Client: My target is a Gp49-like PF05973 family protein from Eubacteriales, possibly just one domain of it.

Target sequence: MYNIYFYKDKDGKEPVAEYIIGLSDKKDKDSRIKLNKIRDYIKVLSEYGTKAGEPYLKHLDGDIWELRPLRDRILFVGWKNGSFVLLHQFMKKTQKTPKREIEKAKRELSDLIERGMNYE

My starting design, a 68-residue minibinder: EDEDEDEDEDEEDLKDLIDLMQFLFSLFENAARNNPGSGGSSLSRLFRRFLRNFYRVLRRYARFLRRR

Modelled complex:
Amino acid sequence: MYNIYFYKDKDGKEPVAEYIIGLSDKKDKDSRIKLNKIRDYIKVLSEYGTKAGEPYLKHLDGDIWELRPLRDRILFVGWKNGSFVLLHQFMKKTQKTPKREIEKAKRELSDLIERGMNYE
Amino acid sequence: EDEDEDEDEDEEDLKDLIDLMQFLFSLFENAARNNPGSGGSSLSRLFRRFLRNFYRVLRRYARFLRRR
């Protein structure tokens, strides 16, 4: 079983955690459906890691992976001690993940490495 | 708040919501415990808001069970 953590930037913001909590504040059916799928896909990542494969997740570039619950895309990386760090979320607009989102994830990973974040 | 709608809620829907929020609680609690030095003001406020919402859902379910 893999531990799942949320990227926290230098300002203390956690993009994925904030997105999920924001969905949980809403009462509409679409937000609930998104939350259910995000939970299911995070459970799959936690239980199987990247071996889960499609349709749950996909490798993008270098160390960057993406979790694919419905139209949400959550970019993540593997981390030490059998863990993953969820970096940020965006909504799918096209079949291909935009290059800017991958570049943002790479910057988030660099920030994580630079600050030496320890997840136990 | 939508108290009247509680009487029309599906038990399956409430159970799913509770399971979802239990998962999120465990996920956020674990992440907070492993994030030293955060000082955590933004997460702490978001987490408290989440907990209030979760508590409200649990009370709705308890009320639903008593009506059944």
């Amino acid at each position: 079983m893999y531990n799942i953590y949320f990227y926290k930037d230098k300002d203390g913001k956690e993009p994925v955690a904030e997105y999920i909590i924001g969905l949980s504040d809403k009462k509409d059916k679409d937000s609930r459906i998104k939350l259910n799928k995000i939970r299911d896909y995070i459970k799959v990542l936690s239980e199987y890691g990247t071996k889960a494969g499609e349709p749950y997740l996909k490798h993008l570039d270098g160390d960057i992976w993406e979790l694919r619950p419905l139209r949400d895309r959550i970019l993540f990386v593997g981390w030490k001690n059998g863990s993953f760090v969820l970096l940020h979320q965006f909504m799918k607009k096209t079949q291909k993940t935009p290059k800017r989102e991958i570049e943002k994830a790479k910057r988030e990973l660099s920030d994580l490495i630079e600050r030496g974040m320890n997840y136990e | 708040e939508d108290e009247d709608e509680d009487e029309d809620e599906d038990e399956e829907d409430l159970k799913d919501l509770i399971d979802l929020m239990q998962f999120l609680f465990s996920l956020f609690e674990n992440a907070a415990r492993n994030n030293p030095g955060s000082g955590g003001s933004s997460l702490s406020r978001l987490f408290r808001r989440f907990l209030r919402n979760f508590y409200r859902v649990l009370r709705r379910y308890a009320r639903f069970l008593r009506r059944r």

What is the site like?

Consultant: It spans a strand, helices and nearby loops, mixing hydrophobic side chains with charged ones. The binder meets it with two helices. All the structures and binding changes here are computed, not measured.

Client: With the starting design as the baseline, does L17I/L46Q bind more tightly?

Consultant: No, far less tightly, by prediction. In the baseline, the binder's Leu17 rests against the target's Arg32, and Leu46 against its Glu18 and Ile21. This candidate cannot be placed reliably, so its contacts are unknown. A polar glutamine may suit Ile21 poorly, but either swap could be responsible.

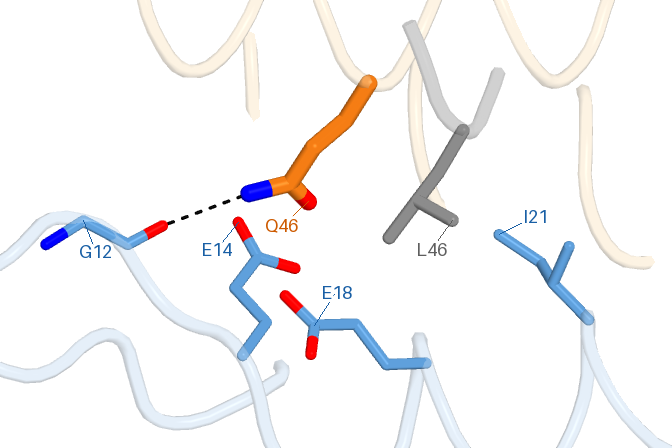
L46Q near the target's Gly12, Glu14, Glu18 and Ile21, with the old side chain gray, the new one orange and target residues blue. In every panel, a dashed line is a polar contact in that particular model; the text counts only contacts that most of the models share.

Client: Is L27M/L43E a stronger or weaker binder than the baseline?

Consultant: Weaker, the prediction says. Met27 keeps leucine's contacts with the target's Ile4, Phe6 and Ile42. Glu43 forms a salt bridge with the target's Lys8 but sits near its Glu14, which Leu43 used to touch. Those like charges may repel, and the binder's Phe28, Ala31 and Arg49 also lose contacts.

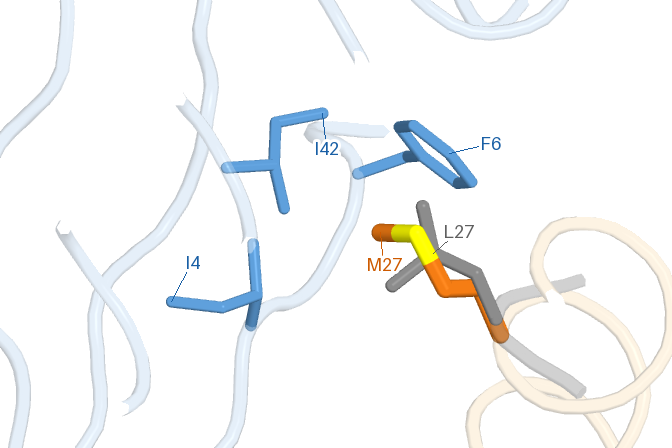
L27M with the target's Ile4, Phe6 and Ile42.

Client: In your view, is N30I/L46A a gain or a loss?

Consultant: Seemingly a large loss in predicted binding. The binder's Asn30 only grazes the target's Asn3, Ile4 and Tyr5, while alanine removes most of the side chain that covers its Glu18 and Ile21. That makes position 46 a suspect, though no dependable bound structure emerges to check against.

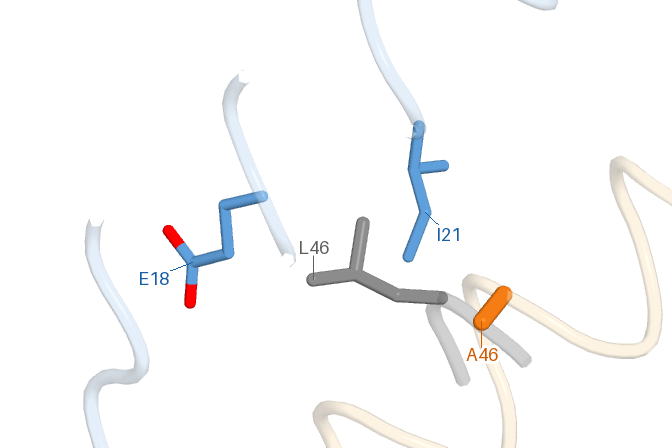
L46A with the target's Glu18 and Ile21.

Client: Would F28N/R49I hurt the binder's grip?

Consultant: Yes, it is expected to weaken it badly. The binder's Phe28 sits among the target's Phe6, Ala17, Ile20 and Ile21, and Arg49 forms a salt bridge with its Asp25. The new arrangement is uncertain, but asparagine is small and polar for that hydrophobic patch, and isoleucine cannot pair with a charge. Either could matter.

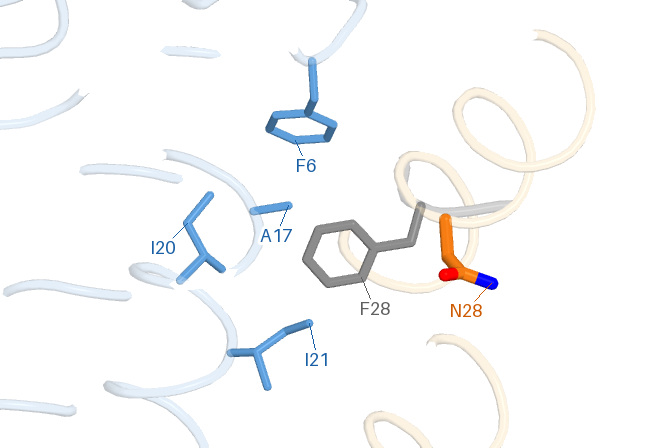
F28N with the target's Phe6, Ala17, Ile20 and Ile21.

Client: Does D16E/L43I bind more tightly than the baseline?

Consultant: No, about as tightly in the prediction. Where Asp16 only brushes the target's Arg39, the longer Glu16 makes a salt bridge to its Arg32 and a hydrogen bond to Asn36. Ile43 keeps the target's Glu14 and adds Ala17. However, the binder's Asp13 loses its backbone hydrogen bond to Arg32, and Asp19 its bridge to Arg39, so the changes may cancel. The baseline stays.

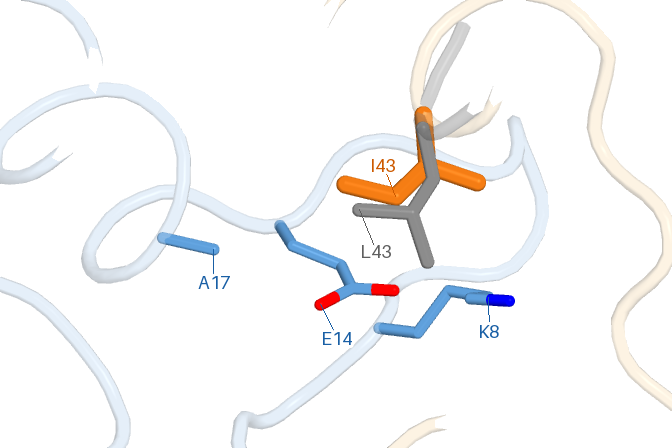
L43I with the target's Lys8, Glu14 and Ala17.

Client: Is L24F/N34A stronger or weaker?

Consultant: Stronger, as modelled, and it becomes the baseline. The binder's Leu24 reaches only the target's Ile20, whereas Phe24 also meets Leu35, Ile38 and Arg39. The ring plausibly fills spare room between the target's helices. Ala34 keeps asparagine's contact with the target's Tyr5 but loses Glu120, and the binder's Asp19 gives up its bridge to Arg39. This pair alone cannot divide the credit.

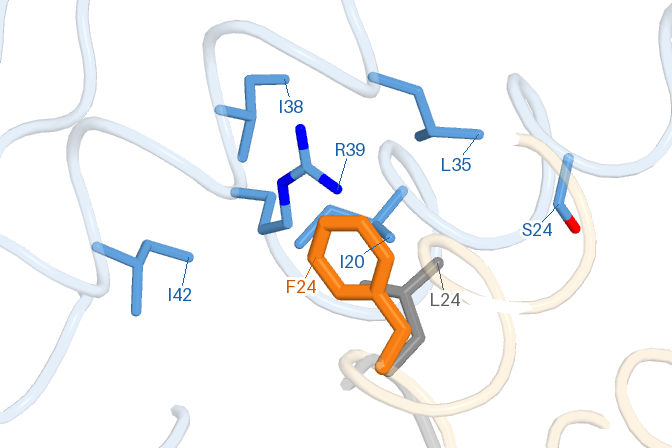
L24F with the target's Ile20, Ser24, Leu35, Ile38, Arg39 and Ile42.

Client: Would you call L20F/L46A a gain or a loss?

Consultant: A predicted loss. Phe20 keeps leucine's contacts with the target's Leu35 and Arg39 but trades Asn36 for Ile20, while Ala46 hardly reaches Glu18 and Ile21. The binder shifts, its Phe28, Ala31 and Leu43 lose contacts, and its Arg60 approaches the target's similarly charged Arg32. Added bulk at one position and a gap at the other may both contribute.

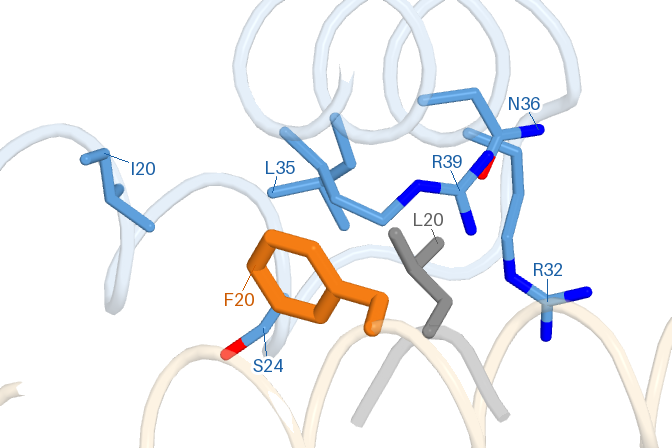
L20F with the target's Ile20, Ser24, Arg32, Leu35, Asn36 and Arg39.

Client: Would L20W/L43Q hurt the grip?

Consultant: Yes, computed binding weakens. Trp20 touches the target's Ser24, Leu35 and Arg39 but loses Asn36, and Gln43 scarcely meets Glu14. The binder's Asp19 regains its bridge, yet Leu27 and Ala31 lose contacts on the target's strand, and Arg60 again nears the target's Arg32. Position 20 may have little use for a ring, though neither aromatic is tried alone.

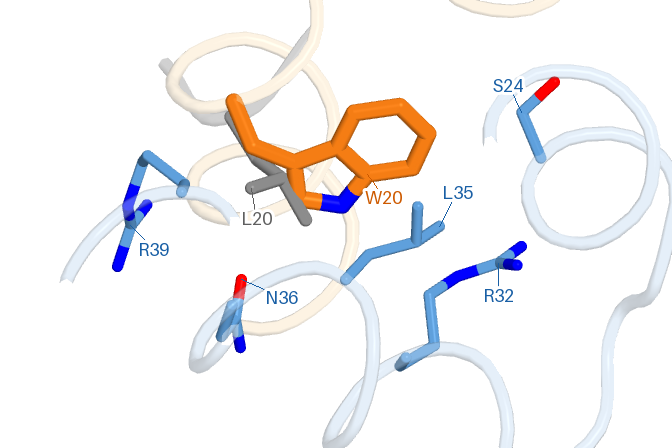
L20W with the target's Ser24, Arg32, Leu35, Asn36 and Arg39.

Client: Does F24V bind more tightly than the baseline?

Consultant: No, it is predicted to bind much less tightly. Valine touches the target's Ser24 and Leu35, giving up Ile20, Ile38 and Arg39. The binder moves: its Leu27 leaves the target's Ile42, and its Phe28 leaves Phe6 and Ala17. Salt bridges from the binder's Asp16 and Asp19 to Arg39 do not compensate. This lone swap suggests that bulk at 24 helps seat the whole helix.

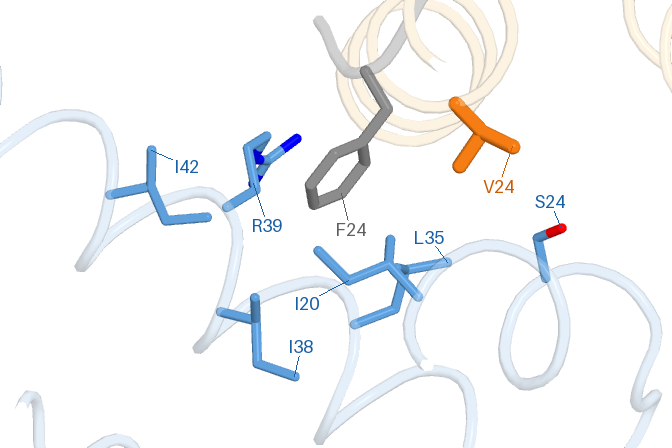
F24V with the target's Ile20, Ser24, Leu35, Ile38, Arg39 and Ile42.

Client: Is A31Q/N35V a stronger or weaker binder?

Consultant: Stronger by prediction, so both swaps join the baseline. Like alanine, Gln31 touches the target's Phe6, but it also hydrogen-bonds to that residue's backbone. An exposed strand backbone is a natural partner for an amide. Val35, in the binder's loop, only skims the target's Asn118, much as asparagine does, and Leu27 loses the target's Ile4. The hydrogen bond is the likelier explanation, though it is not isolated.

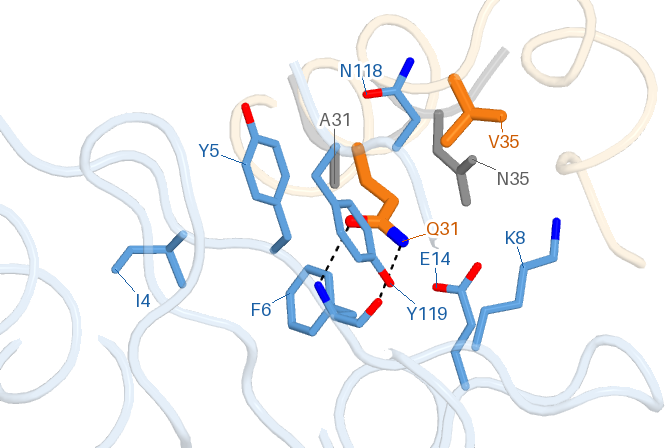
A31Q/N35V with the target's Ile4, Tyr5, Phe6, Lys8, Glu14, Asn118 and Tyr119.

Client: And L27F, a gain or a loss?

Consultant: Seemingly a large loss in computed binding. Phe27 keeps leucine's contacts with the target's Phe6 and Ile42 and even recovers Ile4, so the contacts do not explain it. Perhaps the rigid ring fits this space poorly. Touching more residues need not mean fitting better.

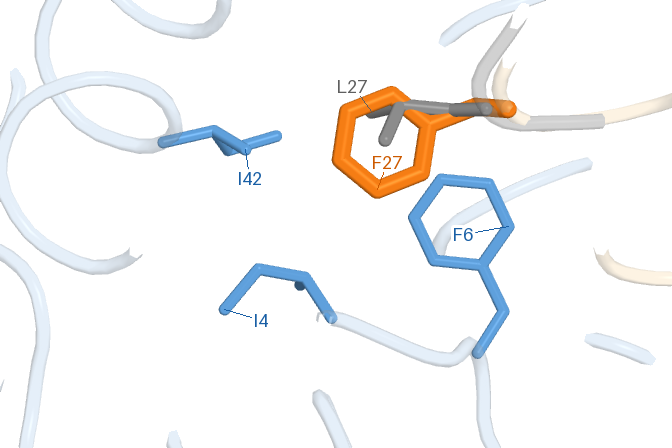
L27F with the target's Ile4, Phe6 and Ile42.

Client: Would L43M hurt the binder's grip?

Consultant: No, it is predicted to improve it, and this becomes the baseline. Leu43 has no consistent target contact by now, whereas Met43 lies against the target's Lys13, Glu14 and Glu18. Its longer, flexible, uncharged chain probably reaches their hydrocarbon portions. The binder's Gln31 also gains contact and a hydrogen bond with Glu14, and Val35 settles against the target's Lys8.

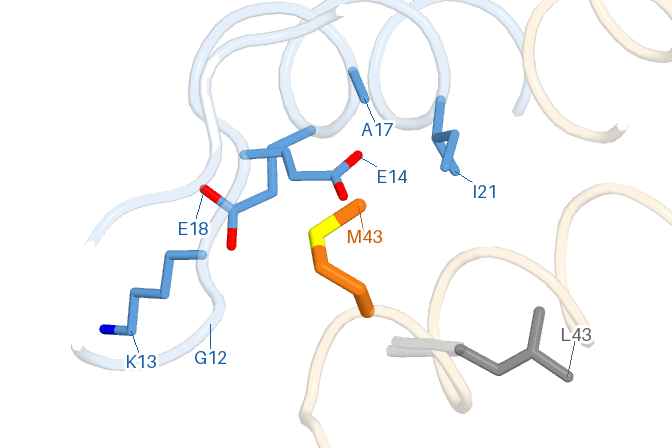
L43M, with the old binder laid onto the new pose, near the target's Gly12, Lys13, Glu14, Ala17, Glu18 and Ile21.

Client: Does D16E on its own bind more tightly than this baseline?

Consultant: No, predicted binding is about the same, so the swap is not kept. Asp16 has no lasting contact, while Glu16 forms a salt bridge with the target's Arg32. An exposed charge pair may gain little over leaving both partners in water.

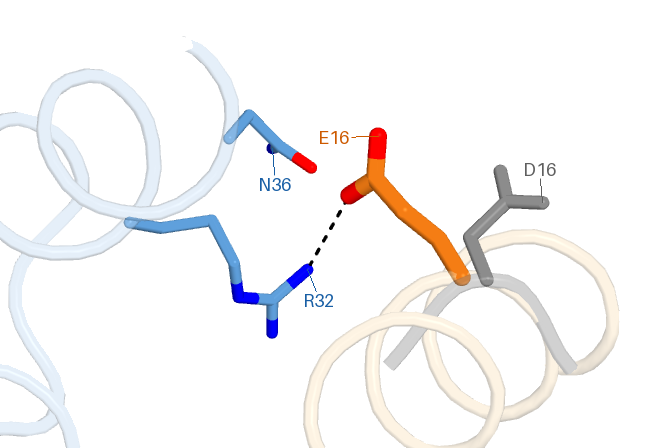
D16E with the target's Arg32 and Asn36.

Client: Is L46V/R49H stronger or weaker?

Consultant: Weaker, as computed. Val46 still touches the target's Glu18 and Ile21, with a shorter side chain. His49 meets Ile21, but offers Asp25 a hydrogen bond in place of arginine's salt bridge. The binder's Gln31 loses the target's Glu14 and Phe28 loses Ile20, despite new strand contacts from Asn30 and Gln31. Reduced reach and lost charge could each play a part.

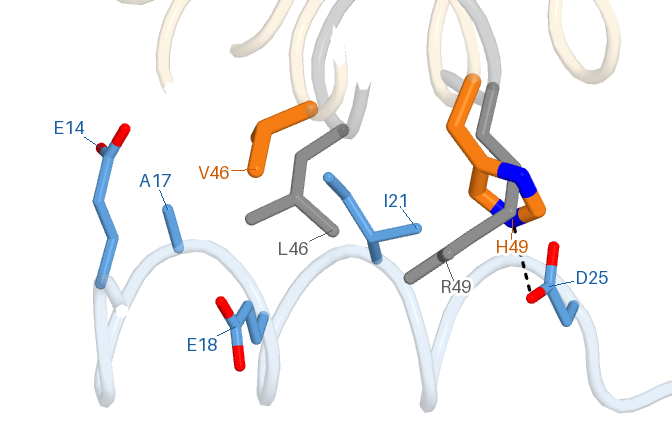
L46V/R49H, with the old binder laid onto the new pose, near the target's Glu14, Ala17, Glu18, Ile21 and Asp25.

Client: Do you see F50L as a gain or a loss?

Consultant: A large predicted loss. The binder's Phe50 covers the target's Ile21 and Ser24, while leucine keeps only Ser24. The binder shifts and picks up contacts around the target's strand and Glu14, but its Leu20, Phe24 and Leu27 lose Asn36, Ile38 and Ile42, respectively. This ring on the second helix apparently helps keep the first in place too.

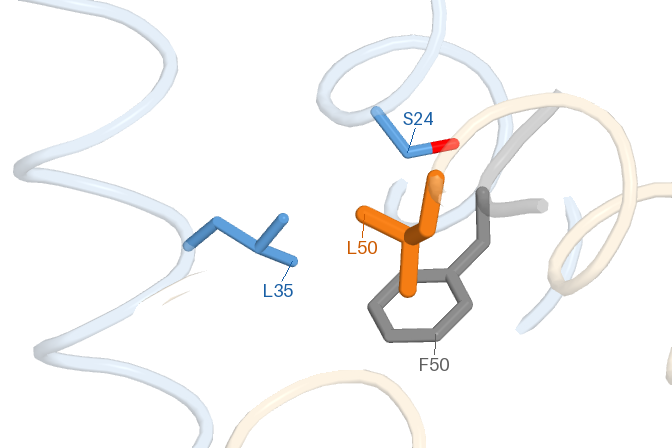
F50L, with the old binder laid onto the new pose, near the target's Ser24 and Leu35.

Client: Would D4A hurt the grip?

Consultant: No, predicted binding holds steady, and the baseline is unchanged. Position 4 lies in the binder's acidic N-terminal loop, where neither aspartate nor alanine makes a sustained target contact, so that charge seems dispensable.

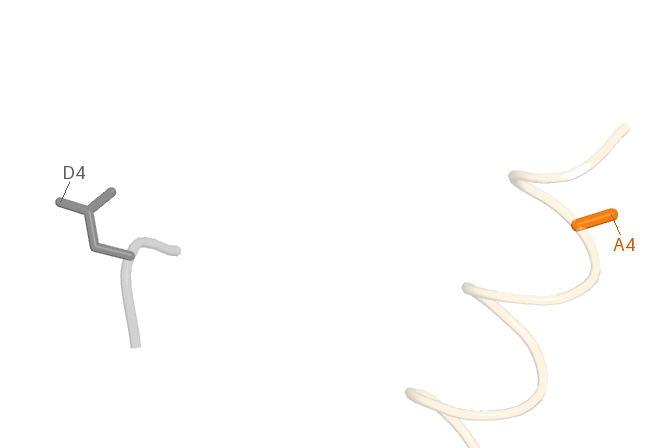
D4A, with the old binder laid onto the new pose and no target residue close enough to draw.

Client: Does F24M/F47L bind more tightly than the baseline?

Consultant: No, far less tightly, according to the prediction. Met24 meets the same target residues as phenylalanine: Ile20, Leu35, Ile38 and Arg39. Leu47, like Phe47, only grazes the target's Ile21. The binder's Gln31, Val35 and Met43 lose some contact, but that hardly explains so large a drop. Methionine may fill the space less well, or Phe47 may support the binder's own fold.

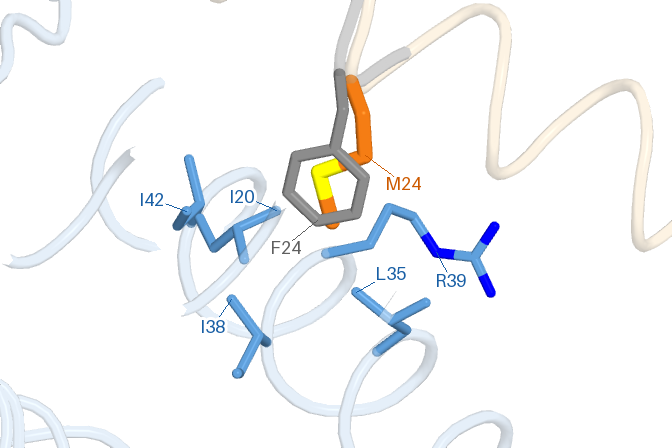
F24M with the target's Ile20, Leu35, Ile38, Arg39 and Ile42.

Client: Which design comes out best overall?

Consultant: The one carrying L24F/A31Q/N34A/N35V/L43M. It is predicted to bind far better than the start, with a confidently modelled interface.

Final sequence: EDEDEDEDEDEEDLKDLIDLMQFFFSLFENQARAVPGSGGSSMSRLFRRFLRNFYRVLRRYARFLRRR

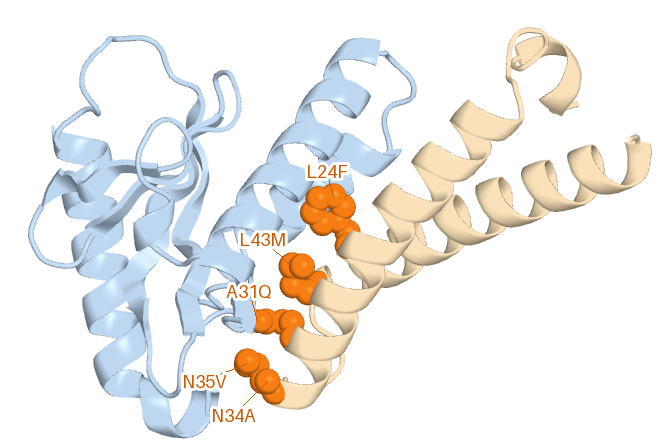
The final complex, with the target pale blue, the binder pale orange and the side chains that differ from the start as orange spheres.

Client: So what does this target want from a binder?

Consultant: The predictions favor a closely fitted hydrophobic core. On the binder's first helix, that means Phe24 against the target's Ile20, Leu35 and Ile38, and Phe28 against its Phe6, Ala17, Ile20 and Ile21. Leucines at binder positions 20 and 27 flank them, and Phe23 covers the target's Arg39, Ile42 and Lys43. On the second helix, Leu46 and Phe50 cover the target's Ile21.

Around that core, they favor a long, uncharged Met43 along the target's Lys13, Glu14 and Glu18, a hydrogen-bonding Gln31 at its Phe6 backbone, and a positive Arg49 facing its Asp25. The evidence for binder positions 20, 28, 31, 46 and 49 comes only from paired swaps, and Phe23 is never varied.

They argue most clearly against shrinking the binder's Phe24 or Phe50, or putting phenylalanine at 27. More tentatively, avoid rings at 20, small or polar residues at 28 and 46, and a negative charge at 43. An extra exposed salt bridge from position 16 brings no predicted benefit, so fit in the core comes first.